A minibinder against a clostridial thioredoxin family protein

The starting design is a 70-residue minibinder that lays its second and third helices, and the loop between them, against a thioredoxin family protein from Clostridia. All structures and outcomes here are computed rather than measured, so real binding may differ.

Target sequence: MKGENEKLNLEETMKVKVTIVTLKEPCSACLILNNLVKEIMAKLQNEFNNLDIQYLELSSLAKVHEIEGLEVEKFPAIIVNDEQVTAGELPDINYLISAIEWGSERHE

Starting binder sequence: SRRKRRLRRRLRRARRRVRLKLYASGGSSSSGDELRAILEIAEKLLDQIDDFDDDDAEDIIDQFEAAVAA

Co-folded model of the target and the binder:
């Protein structure tokens, strides 16, 4: 019996790039957020084998326009592929997971 | 679960310590702004604690407690 699973098997697992943008000199709250985000991303990397996590540390705001997908300049910023999920606050974990799951699916 | 209730109690206790620091600061605008931001992080953690499994929640709360104790 082959046909029933083929509708469900049209998906393939795509690599998902997660970019974490932080400032070099964070305030106390920003430092806490940066560390919590690192903990969360470590947990997610254990749950998803298709994540490519990149940490970018900015020494100045002069280069923010070079970061693909950065729309709101509040830090830490989390960008999943080219969609900014979080700006300067603790991420909503369900929304972050949903963005990763969407990016894991093939889209045309 | 009992573990989540204990973790919430720990998180509320850490939040209370930050709240006390804010009150003791006399509302200094720079220090007060940072402490208020930390309280906001605690609120968001409390809102989401059930979205993490118990082990992950504990690791996150350990991290937050350590950060506010410093």

On binder helix 2, I38, I41 and L45 cover a hydrophobic patch formed by target A29, I32, L33 and L90. Binder F52, in the loop, rests on target I40 and I93, while helix 3 offers D56 and D59 to target K43. Each variant carries substitutions in the binder and is compared with its parent, the best design so far.

F52Y adds a hydroxyl to the loop ring that lies against target I40 and I93. The calculation favors it, and it becomes the parent. The tyrosine keeps target I93, while binder D51 gains packing on target N94 and binder Q63 a hydrogen bond to the backbone of target N35. Nothing in these contacts gives the hydroxyl a role of its own.

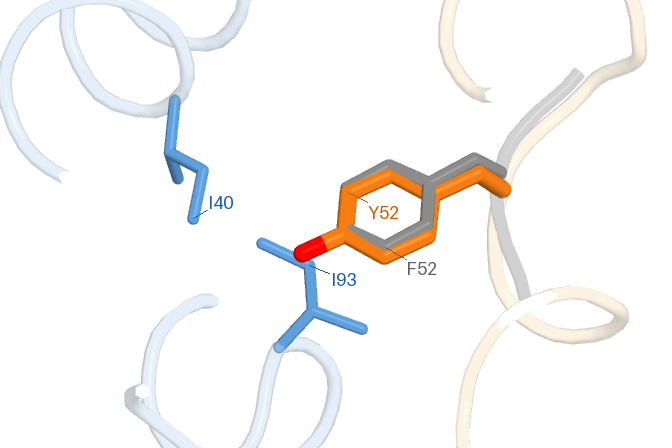
F52Y beside target I40 and I93, with the old side chain gray, the new one orange and target residues blue. Each close-up shows one of several predicted models, with close polar atoms joined by dashes; the description keeps to bonds found in a majority of the models.

I60L reshapes a helix 3 residue that only grazes target L36, E39, I40 and K43. This variant is favored and carried forward. Leucine settles against target L36, E39 and I40, although binder D51 and F64 each lose some packing. Moving the branch away from the backbone probably helps the side chain reach the target helix.

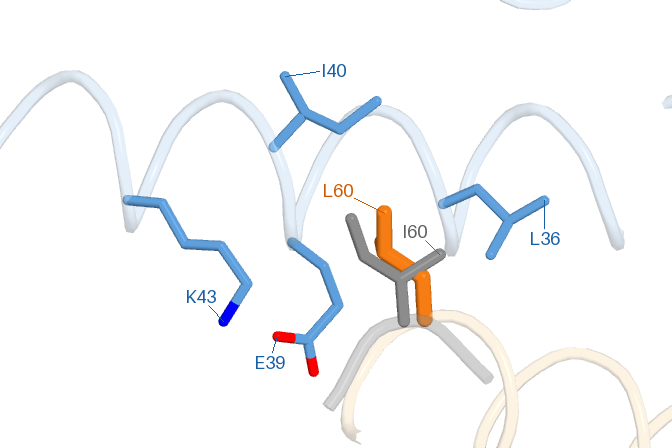
I60L with target L36, E39, I40 and K43.

I41L makes the same exchange on helix 2, where isoleucine covers target A29, I32 and L33. The calculation disfavors it. Leucine leaves target A29 and reaches L36 and L90, and binder Q48 comes off target D92. The isoleucine shape seems to fit better here, despite leucine's wider reach.

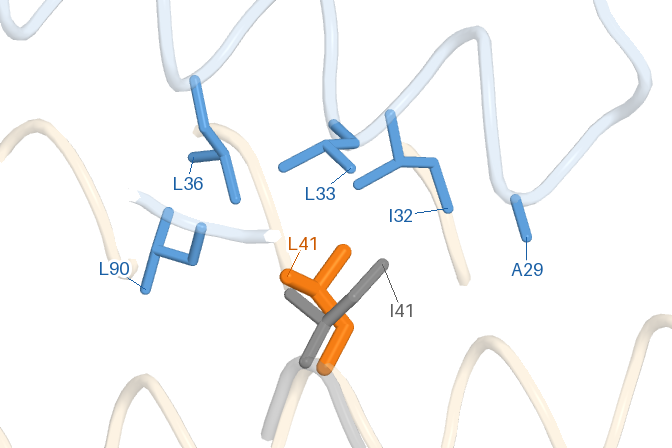
I41L with target A29, I32, L33, L36 and L90.

I38M and K44Q come together, replacing an isoleucine on target A29 and I32 and a lysine that pairs with target E89 and leans on L90. The pair is strongly disfavored. Methionine holds only target I32, while glutamine hydrogen bonds to the backbone of target L90 but gives up the salt bridge. Either loss could be responsible.

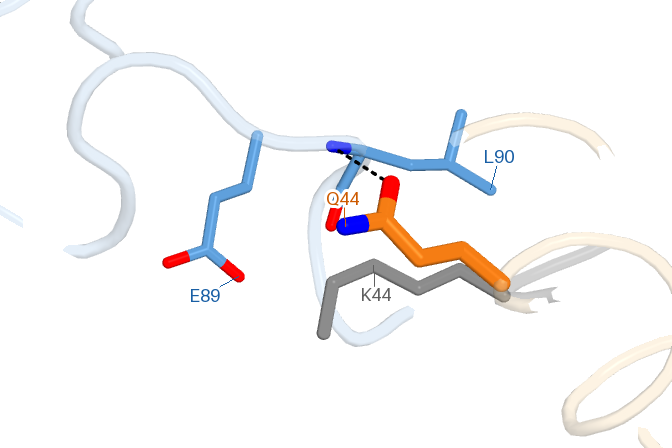
K44Q with target E89 and L90.

L45Y and F64Y put tyrosines where leucine rests on target L90 and phenylalanine brushes target I32. The calculation strongly disfavors this variant. Both new rings keep the old partners, so the contacts explain little. Extra bulk or polarity may be awkward on this hydrophobic surface.

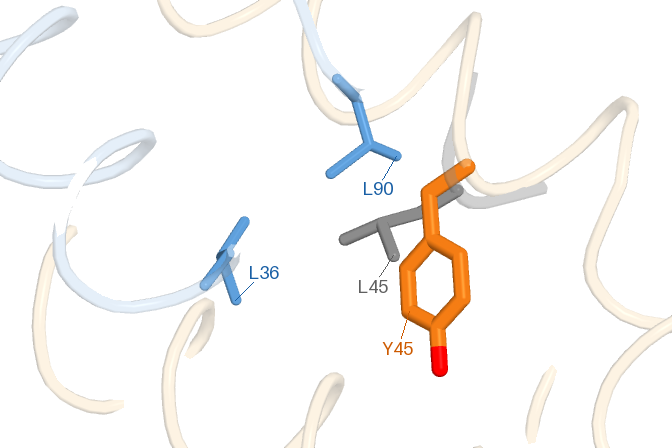
L45Y with target L36 and L90.

A37R lengthens an alanine that just reaches target A29, while Y52A removes a ring that, in this parent, lies on target I40 and I93. The combination is strongly disfavored. The binder can no longer be placed reliably, leaving no new contacts to interpret. Crowding by arginine and loss of the ring are both plausible causes.

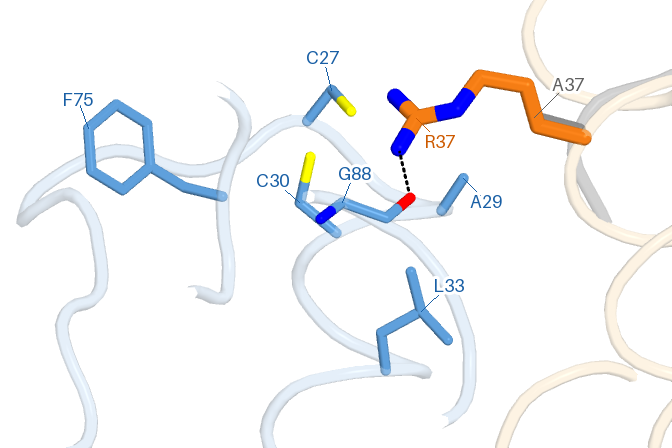
A37R with target C27, A29, C30, L33, F75 and G88.

Y52F takes the hydroxyl back off the ring on target I40 and I93. The calculation has no real preference, and the parent keeps tyrosine. Phenylalanine touches the same residues, which suggests that the earlier advantage of tyrosine depends on its surroundings.

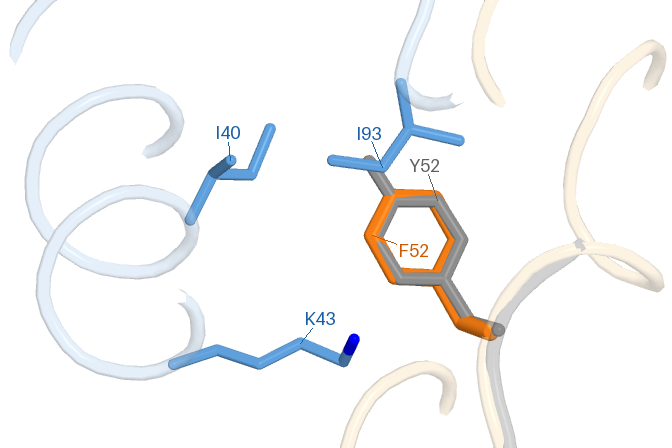
Y52F with target I40, K43 and I93.

D59R and A67G both alter helix 3. The aspartate pairs with target K43 but sits near the like charge of target E39, and the alanine touches target I32. This variant is favored and becomes the parent. Arginine lies against target E39, while glycine scarcely reaches I32. Binder Y52, Q63 and F64 gain packing on target K43, E39 and I32 respectively, though binder Q48 leaves target D92 and binder L60 leaves target I40. Relief of charge repulsion is a reasonable explanation, but neither substitution is tested alone.

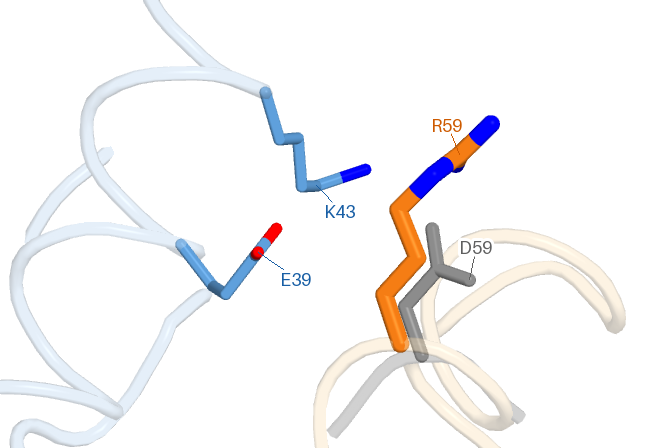
D59R with target E39 and K43.

K44R replaces the lysine that bridges to target E89 and rests on L90. It is neither favored nor disfavored, so lysine stays. Arginine retains target L90 without the salt bridge, suggesting that the pairing is dispensable, at least while the side chain remains long and positive.

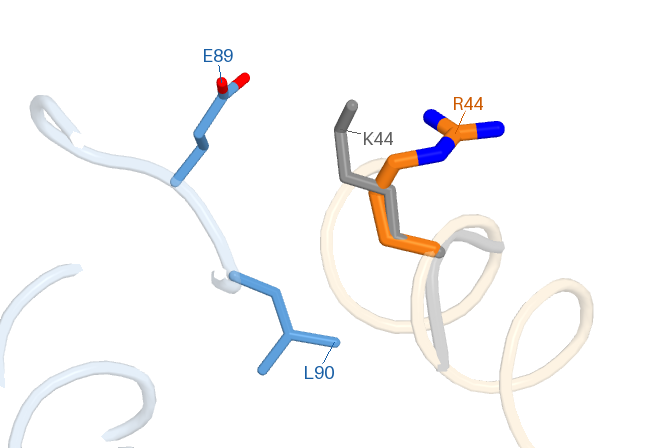
K44R with target E89 and L90.

Y52A, now on its own, strips away the ring touching target I40, K43 and I93. The calculation disfavors it. Alanine finds no lasting contact, and neighboring binder D51 loses both its packing on target I93 and its hydrogen bond to N94. The ring appears to cover this patch and also steady the end of helix 2.

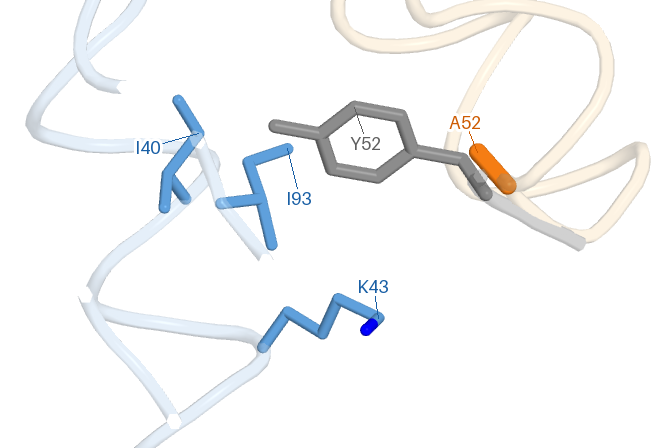
Y52A with target I40, K43 and I93.

E34R reverses the charge of a helix 2 residue that hydrogen bonds to target S28. The result is level with the parent and is not kept. Arginine only skims target C27, S28 and A29, so the original hydrogen bond probably contributes little.

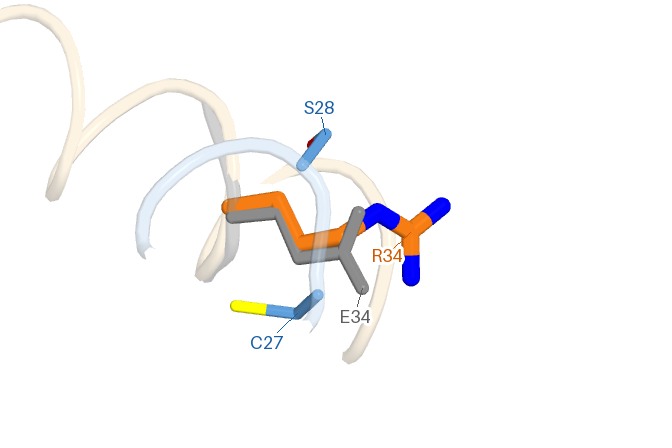
E34R with target C27 and S28.

D56L and F64L replace an aspartate paired with target K43, close to the acidic target E47, and a ring on target I32. The calculation is indifferent, and the parent stands. Binder L56 lies on target E39 and K43, while binder L64 lightly touches target I32 and L36. Binder D53 and R59 form salt bridges to target K43 and E39 respectively, but binder D51 and Y52 lose packing. The gains and losses may cancel.

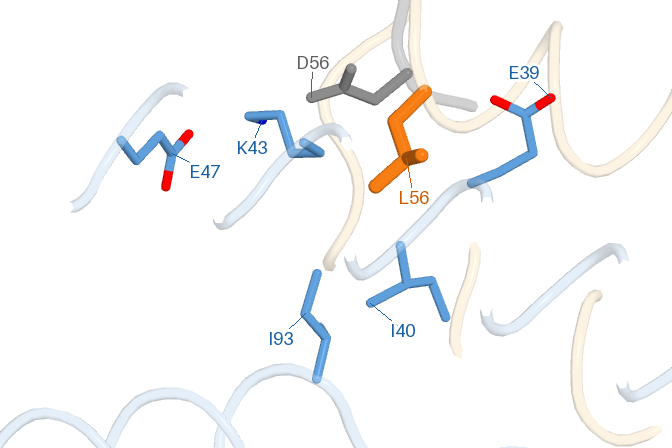
D56L with target E39, I40, K43, E47 and I93.

E34M exchanges the glutamate bonded to target S28 for a nonpolar chain. It comes out about even and is set aside. Methionine rests against that serine, and simple packing seems to serve as well as the hydrogen bond.

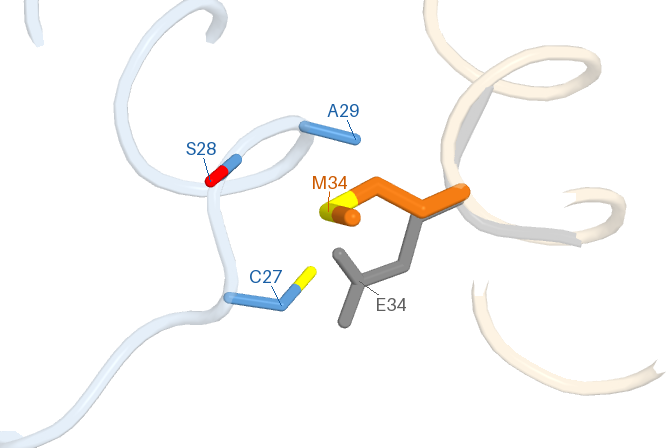
E34M with target C27, S28 and A29.

E34D and Q63N each shorten a side chain, the first bonded to target S28 and the second lying on target E39. The calculation favors neither variant nor parent, so the parent remains. Aspartate adds hydrogen bonds to the backbone of target S28 and A29, while asparagine is left just brushing target N35, L36 and E39. These changes may offset each other, or both may matter little.

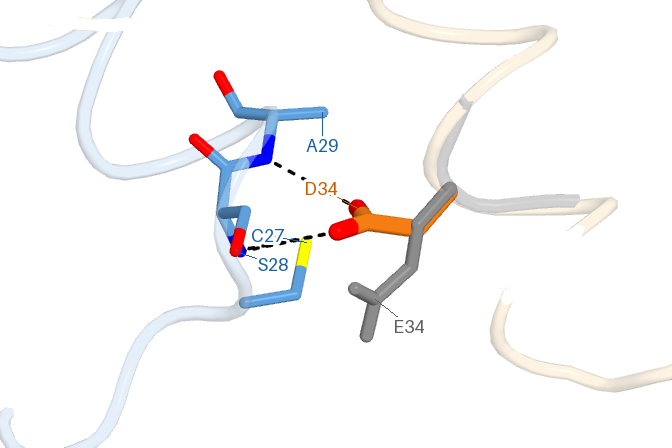
E34D with target C27, S28 and A29.

Q48W and Y52V replace the glutamine that hydrogen bonds to the backbone of target P91 and I93, and the ring on target I40, K43 and I93. The variant is strongly disfavored. Tryptophan spreads over target I40, L90, P91 and I93 without those bonds. Valine makes no stable contact, and binder D51 loses its hold as it does with Y52A. Losing the ring probably accounts for some of the cost, and the missing backbone bonds may add to it.

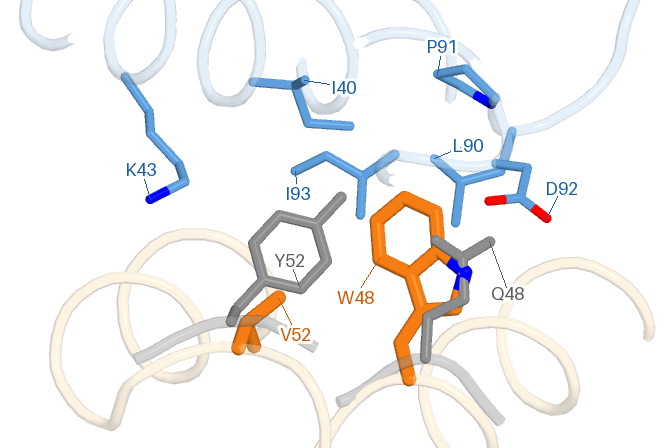
Q48W and Y52V with target I40, K43, L90, P91, D92 and I93.

E34Q and Q63I change the residues that meet target S28 and E39 respectively. The calculation sees little difference, and neither is adopted. The new glutamine touches target C27 and bonds to the backbone of A29, while isoleucine covers target N35, L36 and E39. Binder R59 gains a salt bridge to target E39, but binder F64 slips off target I32. Both substituted positions appear tolerant.

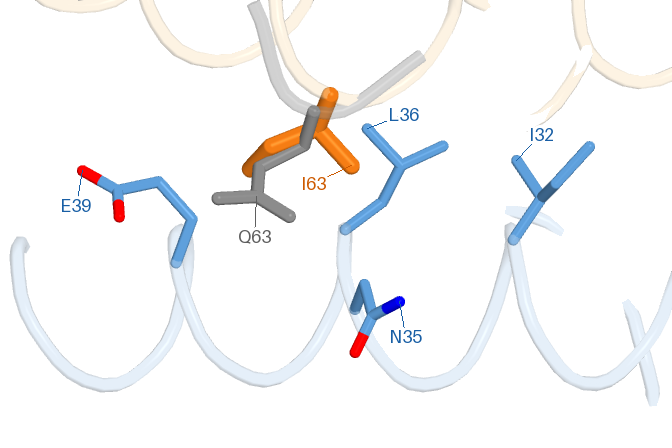
Q63I with target I32, N35, L36 and E39.

The best design carries F52Y, I60L, D59R and A67G. The calculation strongly favors it over the start, and its interface is predicted with confidence.

Final binder sequence: SRRKRRLRRRLRRARRRVRLKLYASGGSSSSGDELRAILEIAEKLLDQIDDYDDDDAERLIDQFEAGVAA

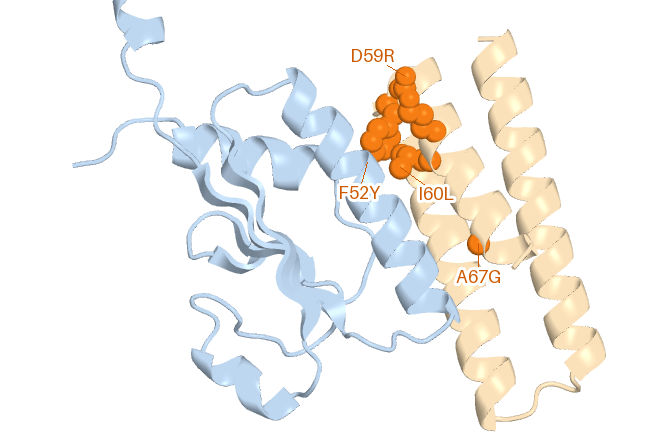
The final complex, with the target pale blue, the binder pale orange and the side chains that differ from the start as orange spheres.

The predictions favor a binder that fits aliphatic side chains closely to target A29, I32, L33, L36 and L90. That means isoleucine at binder position 41 and leucine at 60, with I38 and L45 retained alongside. Position 52 calls for an aromatic ring over target I40 and I93, either tyrosine or phenylalanine. Around this core, the favored design has Q48 bonding to the target's loop backbone, a positive residue at 44 near target E89, and arginine at 59 facing target E39, tested only together with glycine at 67. Binder positions 34 and 63 accept varied chemistry.

The clearest things to avoid are a small side chain at 52 and leucine at 41. The predictions also go strongly against I38M with K44Q, L45Y with F64Y, A37R with Y52A, and Q48W with Y52V, although each of those costs belongs to the pair and cannot be assigned to one member.